A helical minibinder against Hydra TRAF6-A-like

A phenylalanine on a loop near the N-terminus was the landmark of this site on TNF receptor-associated factor 6-A-like, from Hydra vulgaris. A 63-residue minibinder lay across it. All structures and binding outcomes here were computed, not measured.

Target: MESLDAEKFGGFDVHFLQELSDDHECPICKLALRKPILTKCGHRLCLSCSEEMRKRKNGVLVCPLDNTNLKPEQTFRDKAIERAVLQLKVKCNNFLKSCQWTGELKRIDV

Starting binder: NEIEKFFKEELKELKELFKEFAEKLKKASSGESKDNLIEYFKVSLLAFINKAERRFKKLIAQQ

Here is the predicted structure of the unmutated complex.
């Protein structure tokens, strides 16, 4: 079993068939949102990125986009965005030469 | 070779991350906002390192 930290830290590092929308990208890791949270100030982060930020400030998340201080109760799992990201079409990365598979992100083990 | 290509691409991404941080730090107006940017950059750098590690492991596994 791979390390939980390596597998869960940051977003999805995959090749999307189309340009990733800003609404689907985490501003901390620059990857597609994994287990997204929505802040009260209207911004989204990967859960793991938000937890790393909180670890450094006694449980307080400072929004990287507008510096709003966010208590845990001021952030929420965003299941609608999570579903949207998991339905995006992806292709094999460049490390798998000659692979031509495409499909929805939710169908790959990343 | 493929290993050299990998590190060249990672260095290019890392340069862009540092450039973003430098631009944001230049615009910060207070010590508190600068402290916040430093913590944000630390977490962004950790995420970059973890991503680079995962990519490198995949590259080596394909050798």
């Amino acid at each position: 079993m791979e390390s939980l930290d390596a597998e869960k830290f940051g977003g999805f590092d995959v090749h999307f068939l189309q340009e990733l929308s800003d609404d689907h990208e985490c501003p901390i890791c620059k990857l597609a949102l994994r287990k997204p949270i929505l802040t009260k100030c209207g911004h989204r982060l990967c859960l793991s990125c938000s937890e790393e930020m909180r670890k450094r400030k006694n449980g307080v998340l400072v929004c990287p986009l507008d510096n709003t201080n966010l208590k845990p109760e001021q952030t929420f799992r965003d299941k609608a965005i999570e579903r949207a990201v998991l339905q995006l079409k992806v292709k094999c990365n460049n490390f798998l030469k000659s692979c031509q598979w495409t499909g929805e992100l939710k169908r790959i083990d990343v | 070779n493929e290993i050299e290509k990998f590190f060249k691409e990672e260095l290019k991404e890392l340069k862009e991350l540092f450039k973003e941080f430098a631009e944001k730090l230049k615009k910060a107006s207070s010590g508190e906002s600068k402290d916040n940017l430093i913590e944000y950059f630390k977490v962004s750098l950790l995420a970059f390192i973890n991503k680079a590690e995962r990519r490198f492991k995949k590259l080596i596994a394909q050798q």

The binder's second helix ran from target Val62 and Pro64, past Ile28 and Phe9, to Asp13 and Phe95. Each step mutated the reference, meaning the best design so far, and was compared with it.

V43A with N50Y left computed binding about level. Binder Val43 had touched target Ile28, Glu52 and Met53, whereas alanine reached only Met53. Tyr50 kept the asparagine's contact with target Phe9 and added Ala6, while binder Glu39 gained a salt bridge to target Arg56. Gains and losses may have cancelled, and the reference stood.

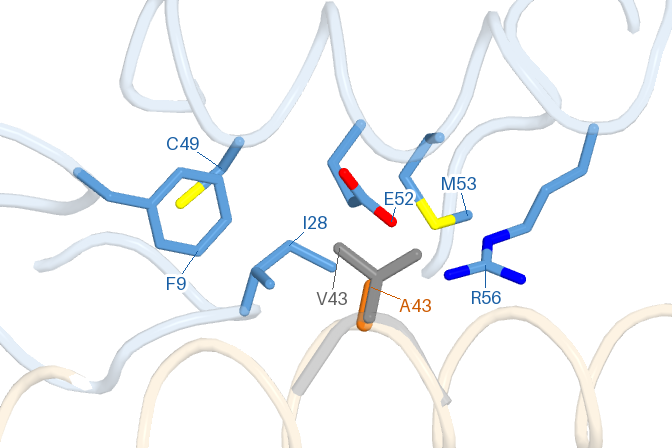
V43A near target Ile28, Glu52 and Met53, with the old side chain gray, the new one orange and target residues blue. Each close-up shows one of several predicted models, with close polar atoms joined by dashes; a bond that most other predictions lack is treated as absent in the text.

R54M with R55M was predicted to bind far worse and was dropped. Binder Arg54 had hydrogen-bonded to the backbone of target Phe9, and Arg55 had formed a salt bridge with target Asp13. Methionine could supply neither, although Met55 still lay against target Phe95 and also reached Asn93. The lost polar links were a plausible cause, but their shares could not be separated.

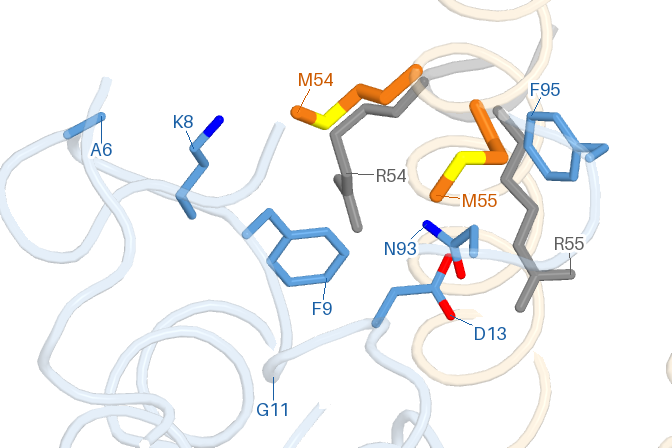
R54M and R55M near target Phe9, Asp13, Asn93 and Phe95.

E39G with K51Y ranked far worse, and the model could not place the binder with confidence. Binder Glu39 had only grazed target Met53 and Arg56, while Lys51 had rested against target Asp13 and Leu31. Glycine can weaken a helix, and tyrosine put an uncharged ring where a positive charge had neighbored an acid. Either might have mattered, and neither was kept.

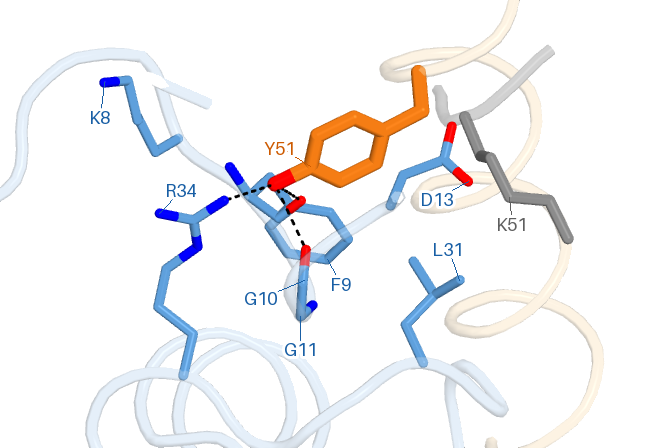
K51Y near target Phe9, Asp13 and Leu31.

N36V with R54I sent computed binding sharply down and was discarded. Binder Val36 still touched target Val62 but lacked the asparagine's hydrogen bond to target Lys57. Ile54 gave up the Phe9 backbone bond and leaned on target Glu7, and binder Asn50 lost Phe9 too. New bonds from binder Lys51 to the same loop apparently did not compensate.

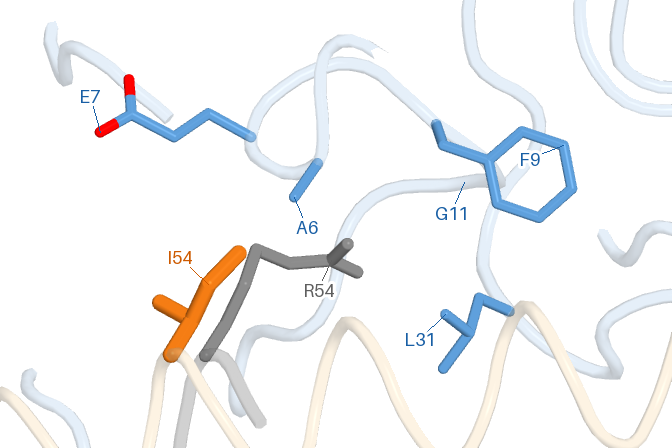
R54I near target Ala6, Glu7 and Phe9.

N36D with R55S was much less likely to bind, by the model, so the reference remained. Binder Asp36 turned the hydrogen bond with target Lys57 into a salt bridge. Ser55 kept only a hydrogen bond to target Asp13, losing the charge pairing and the Phe95 contact. This second large drop involving Arg55 suggested that its length and charge mattered, though it was never mutated alone.

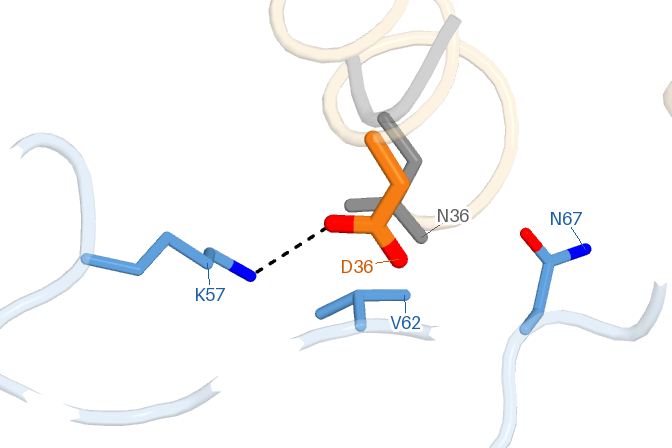
N36D near target Lys57, Val62 and Asn67.

K15R made no appreciable difference to the ranking and was not kept. Neither side chain at this position on the binder's first helix held a steady contact with the target.

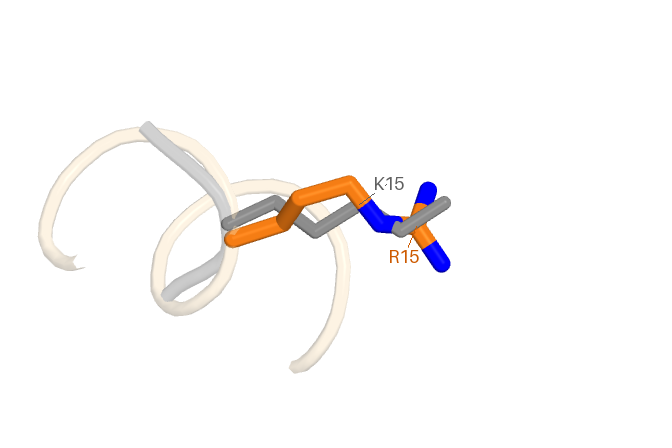
K15R, with no target residue close enough to be drawn.

Y40V with N50L was predicted to bind better and became the reference. Binder Tyr40 had hydrogen-bonded to the backbone of target Pro27 and touched Ile28 and Pro64. The smaller valine kept Pro64 and settled against Met53 and Val62 instead. Leu50 covered target Ala6 as well as Phe9, and binder Glu39 came against target Lys57. Both new side chains plausibly suited their nonpolar neighbors, but the credit belonged to the pair.

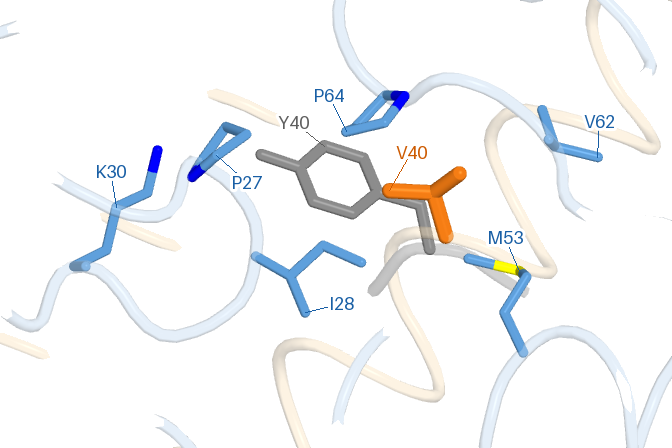
Y40V near target Pro27, Ile28, Met53, Val62 and Pro64.

K24R ranked about the same as the new reference and was left out. Binder Lys24 had only brushed target Pro64, and arginine hydrogen-bonded to its backbone. An extra bond at the rim, where water competes, may have been worth little.

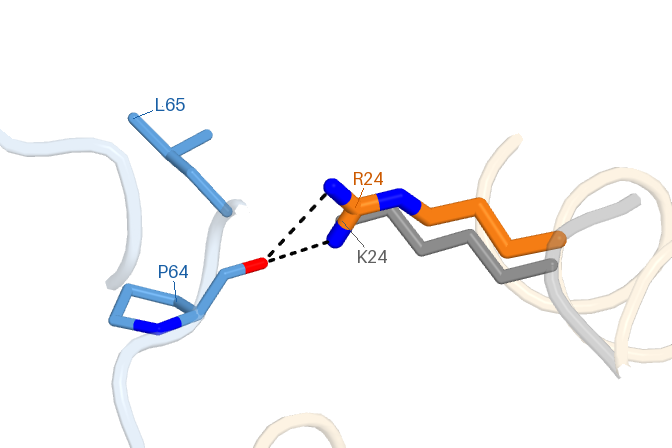
K24R near target Pro64 and Leu65.

V40W with L46W was computed to be roughly neutral and was not adopted. Binder Trp40 regained the bond to the target Pro27 backbone and kept Pro64, but lost Met53 and Val62. At binder position 46, tryptophan exchanged target Leu4 for Phe9 and stayed on Glu52. There seemed to be room for large rings, with no net benefit.

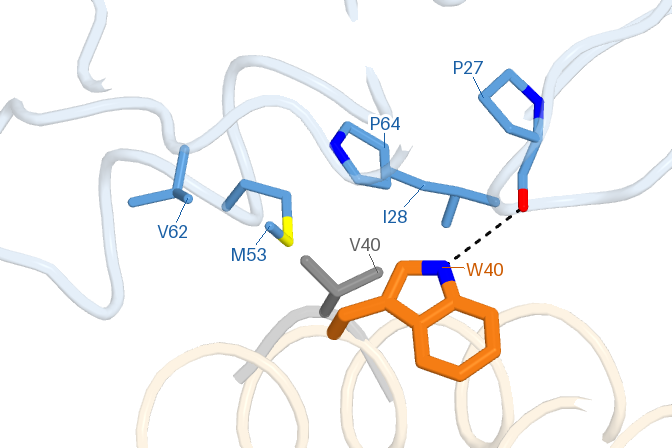
V40W near target Pro27, Met53, Val62 and Pro64.

A47Y with Q63I was computed to be strongly unfavorable and was dropped. Binder Ala47 had fitted against target Phe9 and Cys29, and tyrosine also pushed against Gly10, Ile28 and Cys49. Meanwhile binder Val40, Leu46 and Arg54 each lost a contact. Position 63 made no steady contact in either form, so crowding by the tyrosine was the likelier explanation.

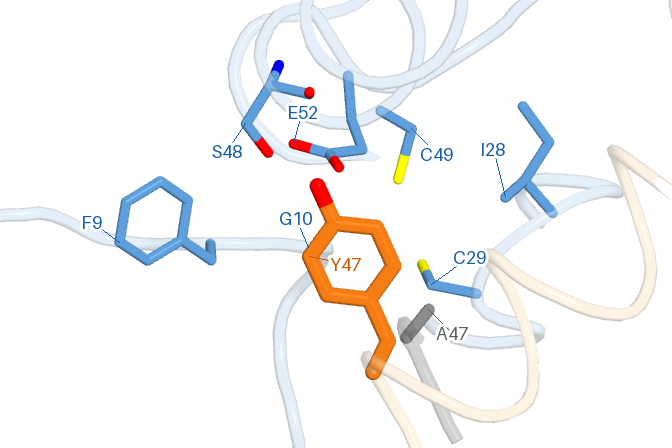
A47Y near target Phe9, Gly10, Ile28, Cys29 and Cys49.

E20Y with R54T left predicted binding essentially unchanged, and the reference stayed. Binder Tyr20 lay against target Lys30 in place of the glutamate's salt bridge. Thr54 hardly reached target Ala6 and Glu7, giving up the arginine's backbone bonds to Ala6 and Phe9. Arg54 thus looked dispensable in this setting, a reason not to blame it alone for the earlier drops.

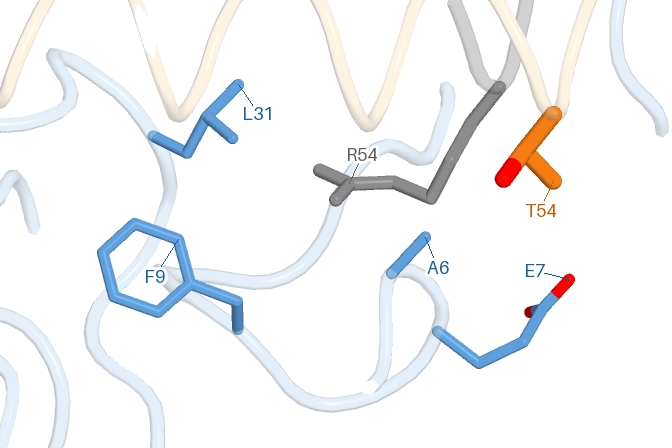
R54T near target Ala6, Glu7 and Phe9.

E53Q ranked level with the reference and was not retained. Binder position 53 had no steady target contact before or after. The binder's own Lys57 gained a salt bridge to target Glu7, perhaps freed by removal of the nearby acid.

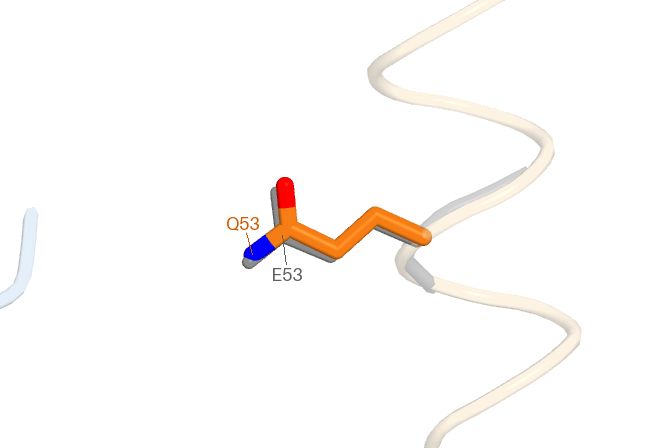
E53Q, with no target residue near enough to be shown.

S44V with A47I was about as likely to bind as the reference, by the model, and was set aside. Binder Val44 stayed against target Ile28 but lost the serine's hydrogen bond to its backbone. Ile47 added target Ile28 and Cys49 to the alanine's contacts. Position 47 therefore seemed able to take a branched aliphatic side chain, at least alongside Val44.

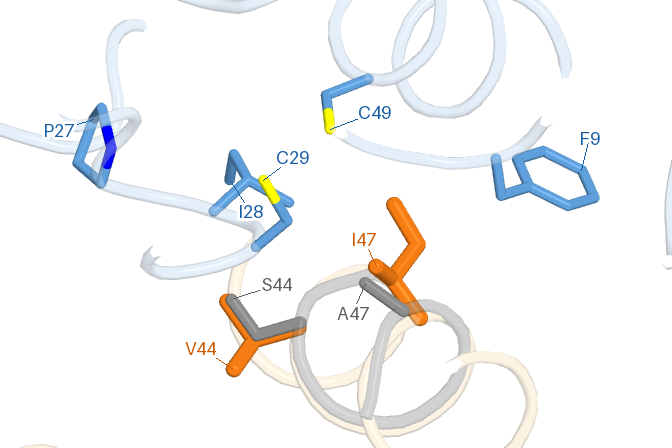
A47I and S44V near target Phe9, Ile28, Cys29 and Cys49.

E32W with L50M barely moved computed binding and was not carried forward. Binder position 32 remained marginal, skimming target Asn67 instead of Asn69. Met50 kept target Ala6 and Phe9 and added Leu4, while binder Val43 and Ser44 lost links to target Ile28. Methionine appeared a workable substitute for leucine.

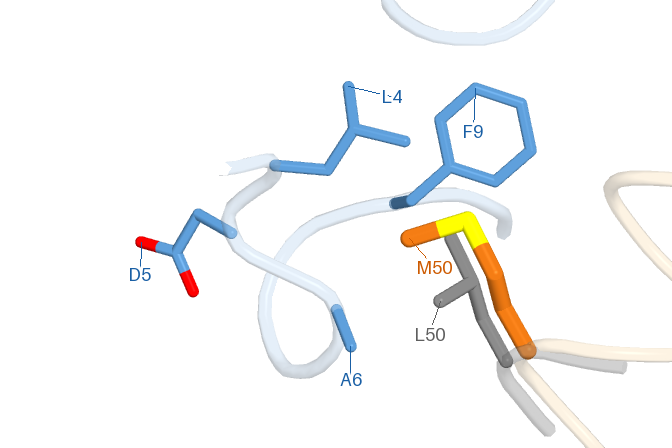
L50M near target Leu4, Ala6 and Phe9.

S33G raised computed binding and became the reference. Binder Ser33 had hydrogen-bonded to target Asn67 through both side chain and backbone, whereas glycine scarcely touched it. Binder Asn36 left target Lys57 and bonded to Asn67 and the Cys63 backbone. Removing the serine may have let this end of the helix reseat. The contacts explained this only partly, since Asn36 had made the same new bonds in the A47Y design.

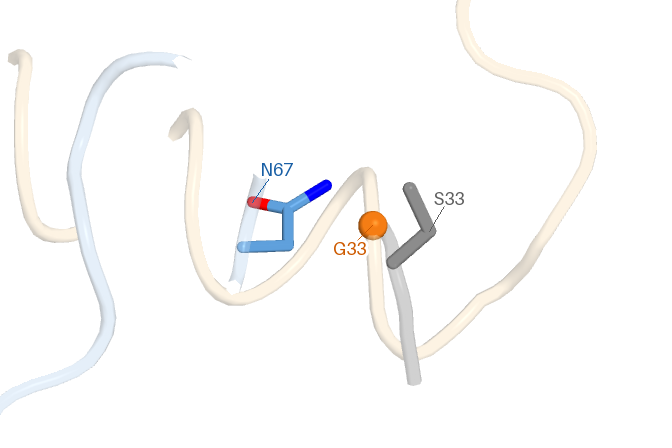
S33G beside target Asn67.

Q62L ranked about the same and was not kept. Binder Gln62 had touched target Phe95 and hydrogen-bonded to its backbone, while leucine made no steady contact. This far end of the interface apparently contributed little.

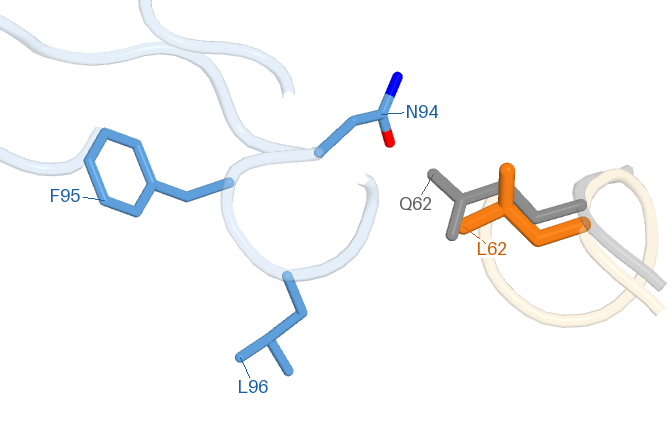
Q62L near target Asn94, Phe95 and Leu96.

The best design carried S33G, Y40V and N50L. It was predicted to bind better than the start, with a confidently modelled interface.

Final binder: NEIEKFFKEELKELKELFKEFAEKLKKASSGEGKDNLIEVFKVSLLAFILKAERRFKKLIAQQ

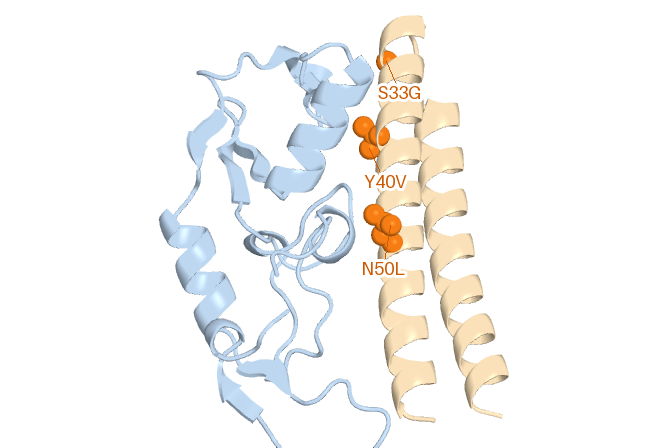
The final complex, with the target pale blue, the binder pale orange and the side chains that differ from the start as orange spheres.

Overall, the predictions favored a helix with a compact nonpolar face. Binder Val40 and Val43 covered the target patch around Ile28, Met53 and Pro64, while Leu46, Ala47 and Leu50 gathered around Phe9. At one end they favored glycine at binder position 33, with Asn36 bonding to target Cys63 and Asn67. At the other they favored keeping long, positive Lys51 and Arg55 beside target Asp13. On the evidence of paired mutations, the changes to avoid were tyrosine at 47, removing either of those charges, and glycine at 39. Losing the hydrogen bonds of Asn36 and Arg54 together was also predicted to be costly. Extra bulk or new polar contacts at the rim brought no computed gain.